The target is human CHCHD7, or coiled-coil-helix-coiled-coil-helix domain-containing protein 7, a small mitochondrial protein. The site of interest is mostly helical, with a few loop residues, and the binder is a 122-residue nanobody.

Target sequence: MPSVTQRLRDPDINPCLSESDASTRCLDENNYDRERCSTYFLRYKNCRRFWNSIVMQRRKNGVKPFMPTAAERDEILRAVGNMPY

Starting nanobody: EVQLVESGGGLVQPGRSLTLSCAASGFTFSSYYMGWYRQAPGKQRELVALISSGSTLYADSVKGRFTISRDNAKNSIYLQMNSLRPEDTALYYCAKPEHDWNQFNEQSMDYWGQGTQVTVSS

Here is the predicted structure of the unmutated complex.
């Protein structure tokens, strides 16, 4: 069984990997000055909020997998038009 | 409902040790990474340590002195704090992300305990 760390890096299980990585990169590049990284933190928070709403909708409707795969997430974002986070 | 209850704080002399505990309930404990954070007076809350089933991460200021651990049978995480210094004085919080798919990232925490006070003073 893959570890929690391996699951967290699998793009088919875990959305928001690039947003999470961008927030960490911002901290690394700015000597952990969190005020300079607030925009990245907000994008990461909004990414998690958006995909949670999709999971809740799919659970309600019985659509599996509840977390869309990476390919399904691309289709959903394309259909939304504007980036929601 | 998610509950996180910290304990083990106190007043100690520099160079001494403390062990903090966080008892968790209301979720499938083993599915989530968790963390310890602290907030000193007048400062922002900062990461101390994160733990998953296979990984740990420590703030540079505590590496080599603090150890995070977990016991899934007791639904608990712990923070062993050795060689305590006055700058470790803070309110210490246990935290978890909302979802088990949240990244191993200090910005992922959504649920917080009430905190346990650690004061290091001679």
């Amino acid at each position: 069984m893959p570890s929690v760390t391996q699951r967290l890096r699998d793009p088919d299980i875990n959305p928001c990997l690039s947003e999470s990585d961008a927030s960490t990169r911002c901290l690394d590049e700015n000597n952990y000055d969190r005020e300079r990284c607030s925009t990245y933190f907000l994008r990461y928070k909004n990414c998690r909020r958006f995909w949670n709403s999709i999971v809740m909708q799919r659970r309600k409707n019985g659509v599996k997998p509840f977390m869309p795969t990476a390919a399904e997430r691309d289709e959903i974002l394309r259909a939304v038009g504007n980036m929601p986070y | 409902e998610v509950q996180l209850v910290e304990s083990g704080g106190g007043l100690v002399q520099p160079g001494r040790s403390l062990t903090l505990s966080c008892a968790a309930s209301g979720f499938t404990f083993s599915s989530y990474y968790m963390g310890w954070y602290r907030q000193a007076p007048g400062k922002q809350r900062e990461l101390v340590a994160l733990i998953s089933s296979g990984s740990t991460l420590y703030a540079d200021s505590v590496k080599g002195r603090f150890t995070i651990s977990r016991d899934n049978a007791k639904n608990s995480i712990y923070l062993q704090m050795n060689s305590l210094r006055p700058e470790d004085t803070a309110l210490y919080y246990c935290a978890k992300p909302e979802h088990d798919w949240n990244q191993f990232n200090e910005q992922s925490m959504d649920y917080w305990g009430q905190g346990t006070q650690v004061t290091v003073s001679s």

Every effect on binding described here, like every structure, is predicted by computation rather than measured. Residues are numbered sequentially along each chain, with no antibody numbering scheme. Each candidate is made from the best design so far, called the parent. The first parent is the starting nanobody, which the modelling cannot place reliably on the target.

## Position 30 in CDR1

What does S30L do to the starting nanobody? The predicted effect is probably negative. A small hydroxyl side chain gives way to a larger hydrophobic one, but neither version has a dependable position on the target, so there are no contacts to explain the result. The parent keeps S30.

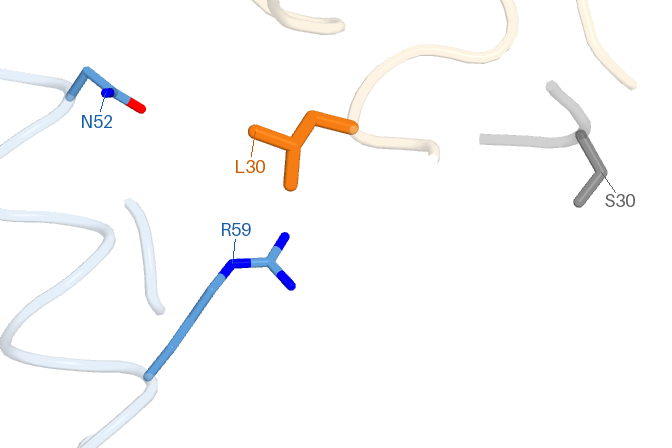
S30L near target N52 and R59, with the old binder laid onto the new pose, the old side chain in gray, the new one in orange and target residues in blue. Here and below, any dashes link polar atoms that lie close in one sampled model; some don't hold up in repeat predictions, and the text doesn't count them.

## Glutamine at 99

Does H99Q, in CDR3, make a difference? The modelled interaction stays about the same. Glutamine keeps the position polar while giving up the ring, and the nanobody's placement remains uncertain. The mutation is not carried forward.

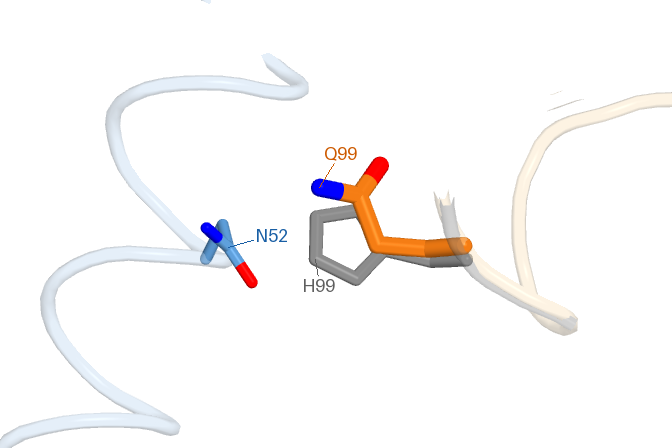
H99Q shown with target N52.

## Tyrosine at 99

What about H99Y at the same position? The modelled interface improves greatly. The nanobody now takes up a well-defined position, with its Y99 resting against target R48, R49 and N52. A broad aromatic ring can lie along arginine side chains, which may be why tyrosine does what the smaller histidine and the flexible glutamine do not. This candidate becomes the parent.

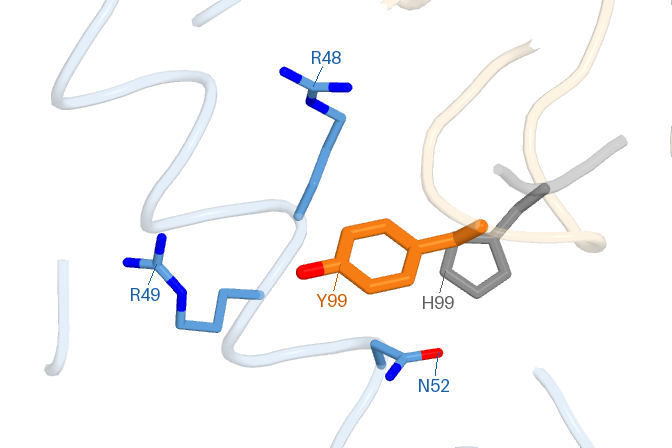
H99Y with target R48, R49 and N52.

## Positions 105, 106 and 108

How does CDR3 take N105S/E106S/S108D? The combination is computed to be probably unfavorable. Binder N105 hydrogen-bonds to target S20, whereas the shorter serine only grazes target Y44. Binder S108 lightly touches target Y44 and R48, and the aspartate replacing it packs against Y44 and hydrogen-bonds to it. Position 106 makes no lasting contact either way.

The whole nanobody also shifts, gaining some contacts and losing others, including that of its Y99 with target R49. No single mutation can be blamed, and the parent stays.

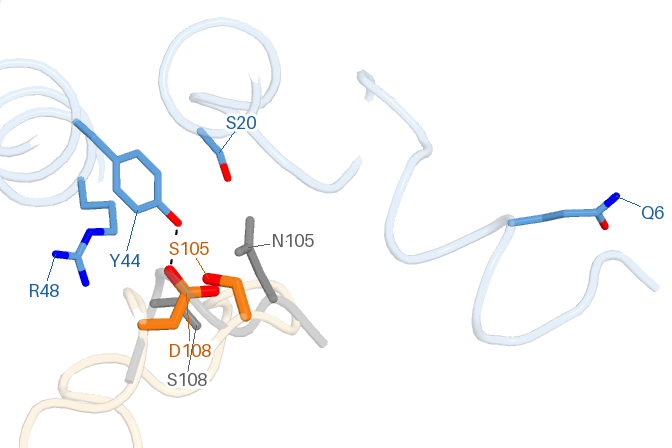
S108D and N105S with target Q6, S20, Y44 and R48.

## A pair of threonines

Is N105T/E106T any different? This time the predicted effect is roughly neutral. Binder T105 only brushes target S20, giving up the hydrogen bond, and T106 does not engage the target. Elsewhere, binder F104 trades target L8 for N14 and P15, while binder Y33 picks up L8. These changes may offset one another, and neither threonine is kept.

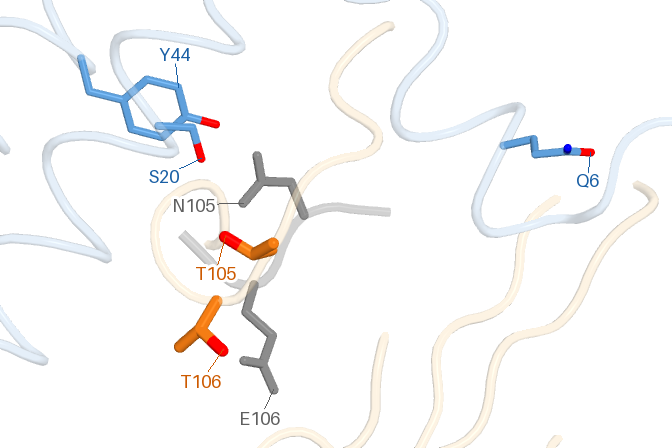
N105T/E106T with target Q6, S20 and Y44.

## Positions 103 and 106

What comes of Q103E/E106I? The modelled interface is about as good as before. Binder Q103 skims target I13 and N14, while glutamate packs against target N14 and Y44 and hydrogen-bonds to the latter. Binder Q107 also reaches target F41, though I106 finds no steady partner. The added contacts bring no clear gain, perhaps because partly burying a charge has its own cost. The parent is unchanged.

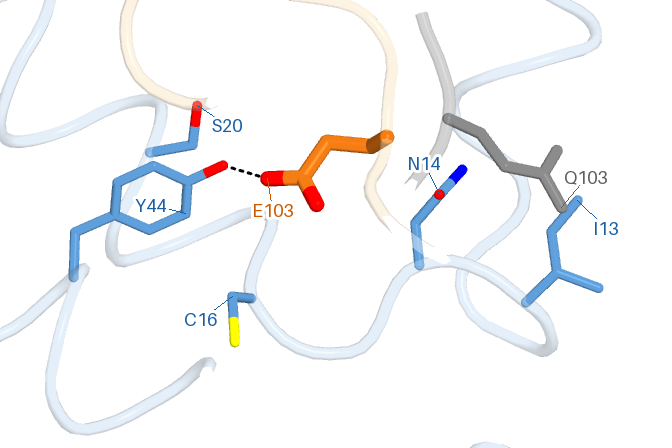
Q103E among target I13, N14, C16, S20 and Y44.

## Positions 103, 105 and 107

How does Q103Y/N105D/Q107L fare? The modelled interaction gets stronger. Binder Y103 settles against the hydrophobic target residues L8 and I13, where glutamine made only glancing contacts. Binder D105 keeps the hydrogen bond to target S20 and adds both a hydrogen bond and packing with target Y44.

At binder position 107, glutamine leans on target Y44 alone, while leucine covers L27, F41 and Y44, a natural patch for a nonpolar side chain. Each mutation plausibly helps, but their shares cannot be separated. All three pass into the new parent.

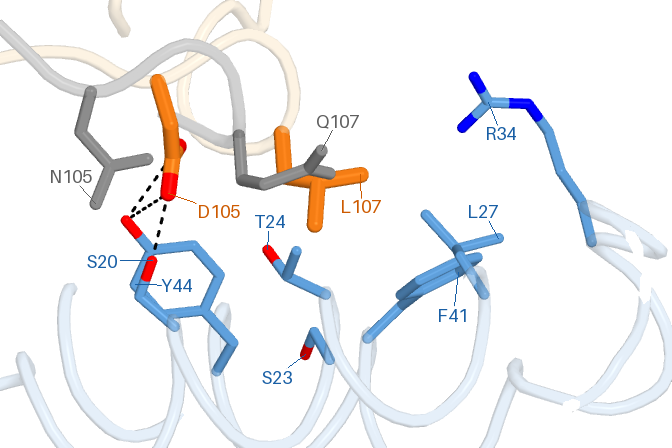
Q107L and N105D with target residues including S20, L27, F41 and Y44.

## Tyrosine at 106

Does the aromatic ring of E106Y change anything? It is computed to be about neutral. Glutamate has no steady contact here, and tyrosine only just reaches target R34. Small rearrangements run both ways: binder N102 gains packing with target R48, for example, while binder L107 loses target F41. Position 106 seems to lie at the margin of the interface, and E106 stays.

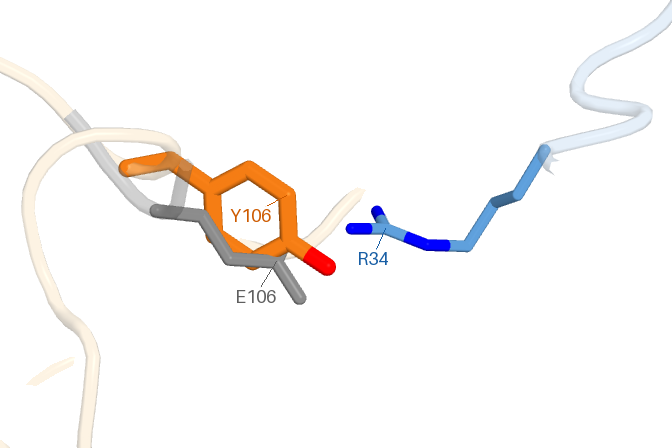
E106Y shown with target R34.

## Leucine at 105, phenylalanine at 107

What happens with D105L/L107F? The modelled interface deteriorates sharply, and the nanobody no longer has a reliable placement. Leucine cannot make the hydrogen bonds that binder D105 forms with target S20 and Y44. Phenylalanine may also be too bulky for the space that binder L107 fills beside target L27, F41 and Y44. Either or both could be responsible, and the candidate is dropped.

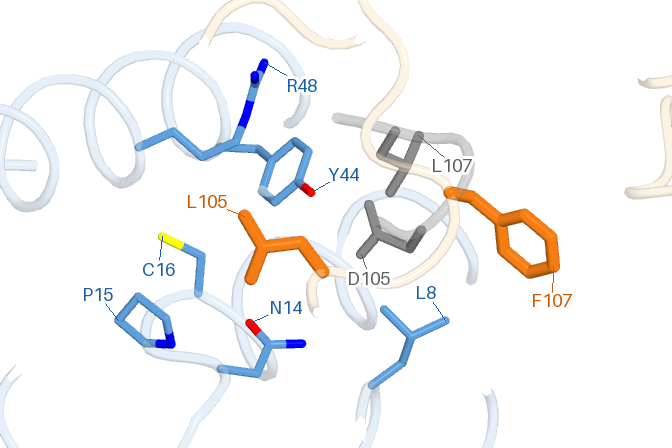
D105L/L107F, with the old binder laid onto the new pose, near target L8, N14, P15, C16, Y44 and R48.

## Positions 102 and 108

Where does N102D/S108G lead? The predicted effect is positive, and both mutations involve target R48. Binder N102 hardly touches that arginine, but aspartate packs against it and forms a salt bridge. At binder position 108, serine's packing with R48 gives way to a hydrogen bond from the glycine backbone.

Charge pairing suits an arginine, and removing a side chain may let the loop draw closer, though neither mutation is tested alone. This candidate is the new parent.

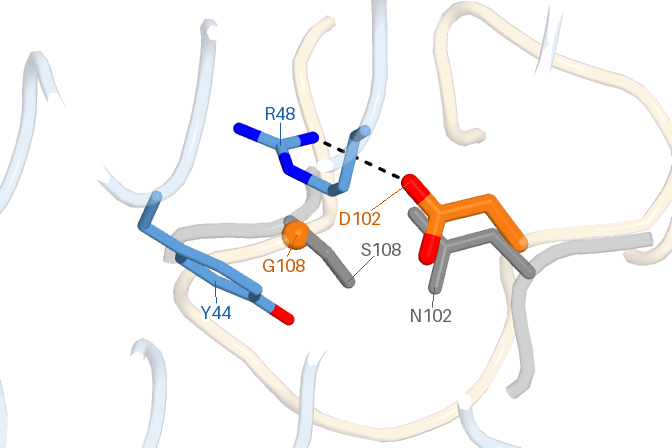
S108G and N102D with target Y44 and R48.

## Positions 58 and 101

What is the effect of Y58M/W101P, which spans CDR2 and CDR3? The modelled interaction gets far weaker, and no trustworthy arrangement of the complex remains. In the parent, Y58 merely grazes target V4. Binder W101, by contrast, nestles against target P15, R48, W51, N52, V55 and M67, and hydrogen-bonds to N52.

Proline removes that large ring and constrains the backbone, so W101P is the likelier cause, although Y58M cannot be ruled out. Neither is kept.

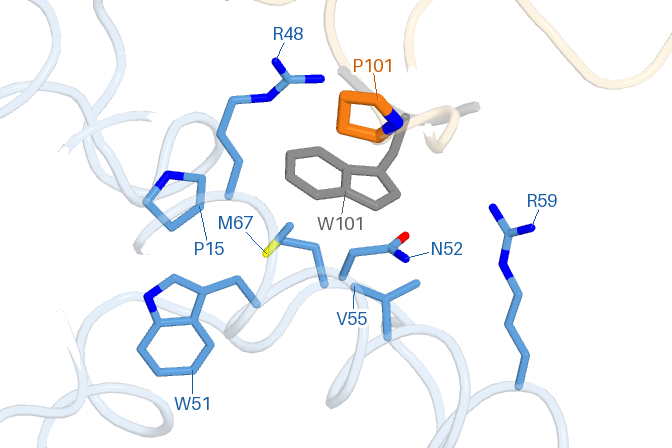
W101P amid target P15, R48, W51, N52, V55, R59 and M67.

## Aspartate at 108

How does G108D do on its own? It is computed to be strongly unfavorable. The parent's G108 hydrogen-bonds to target R48 through its backbone, and with aspartate there the nanobody's position becomes uncertain.

An acid near an arginine might look attractive, but it may crowd the loop or repel the binder's own D102. The earlier candidate with D108, which lacks D102, keeps a defined though shifted pose and is probably unfavorable too. Glycine stays.

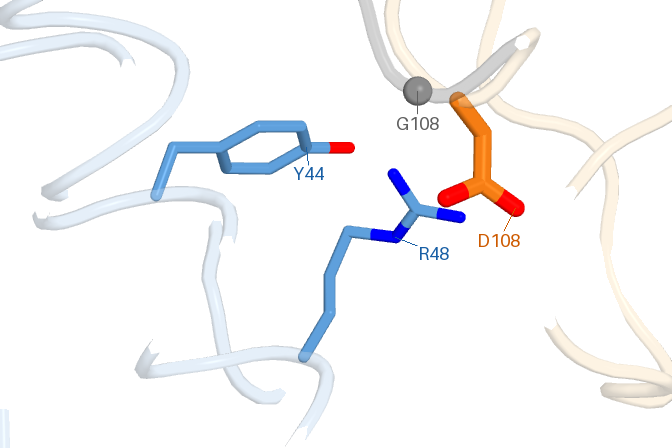
G108D with target Y44 and R48.

## Glutamine at 103, methionine at 105

What follows from Y103Q/D105M? The predicted effect is large and negative. Binder position 103 touches target L8 with either side chain. Methionine at 105, however, gives up aspartate's hydrogen bonds to target S20 and Y44 and lies against L8 instead.

Further along the loop, binder F104 loses target I13, L107 loses target L27, and G108 loses its hydrogen bond to target R48. A polar residue at 105 may help hold CDR3 in place, though Y103Q could contribute as well. The parent is retained.

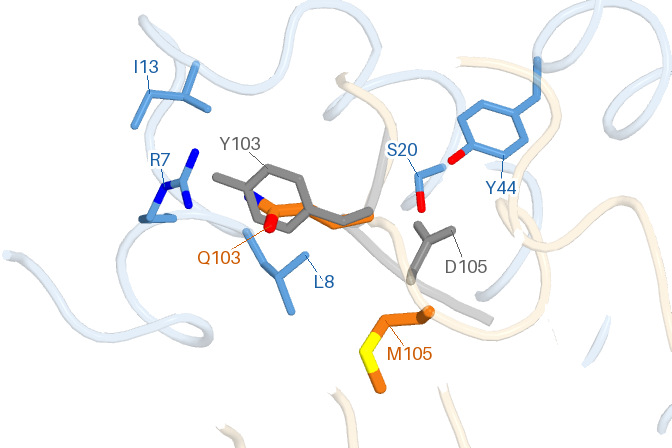
Y103Q/D105M with target R7, L8, I13, S20 and Y44.

## Histidine at 105

And what does D105H do? The modelled interface improves. Aspartate's hydrogen bonds to target S20 and Y44 are exchanged for packing against S20 and a hydrogen bond to target T24, while binder L107 loses contact with target S23.

Evidently this position does not need a negative charge. Histidine may suit these small hydroxyl-bearing target residues because it offers a flat ring and can still hydrogen-bond. The mutation is kept.

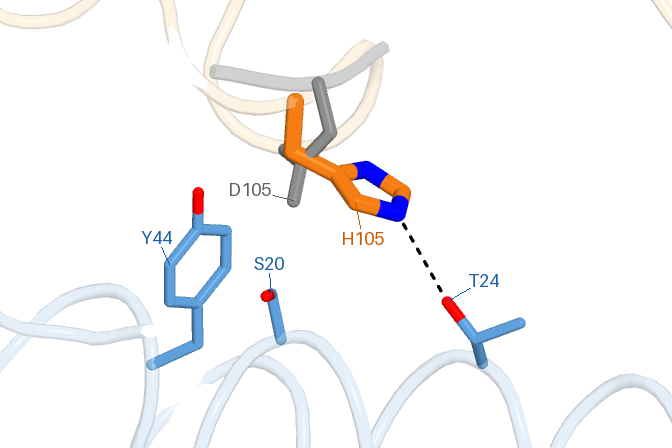
D105H with target S20, T24 and Y44.

## What CHCHD7 wants from a binder

The best design overall is the D105H candidate, which differs from the start by H99Y/N102D/Q103Y/N105H/Q107L/S108G. Its modelled interaction is far stronger than the starting nanobody's, and its interface is predicted with confidence.

Final sequence: EVQLVESGGGLVQPGRSLTLSCAASGFTFSSYYMGWYRQAPGKQRELVALISSGSTLYADSVKGRFTISRDNAKNSIYLQMNSLRPEDTALYYCAKPEYDWDYFHELGMDYWGQGTQVTVSS

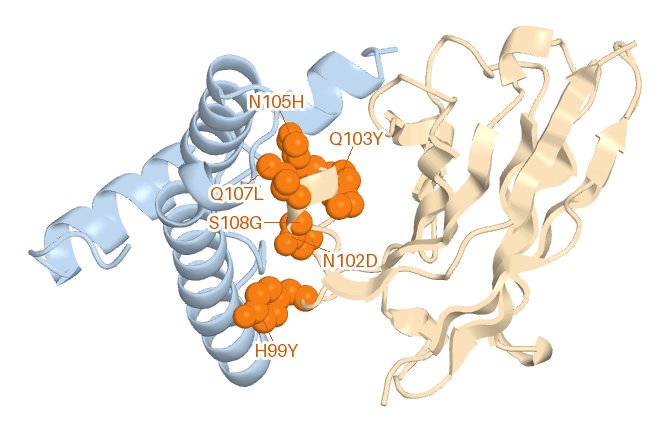
The whole final complex, with the target in pale blue, the binder in pale orange and side chains that differ from the start as orange spheres.

The predictions favor an interface carried by CDR3, with outlying contacts from framework Q44 to target Y32 and from CDR2 L57 to target V4 and R7. Aromatic side chains supply much of the packing. Binder Y99 lies against target R48, R49 and N52, and binder W101 sits in the patch around target W51, V55 and M67. Binder Y103 and F104 meet target L8, with F104 also covering the target's I13 to P15 loop. Leucine at binder 107 fits the surface formed by target L27, F41 and Y44.

Polar contacts center on target R48, which pairs with binder D102 and D110 and with the backbone of G108, while binder D100 pairs with target R59. At binder 105 the predictions favor a side chain that can hydrogen-bond, with histidine the best of those tried, and at 106 they show no clear preference.

The predictions argue against aspartate at 108. They also disfavor proline in place of W101, leucine or methionine at 105, and phenylalanine at 107, though each of these appears only alongside another mutation.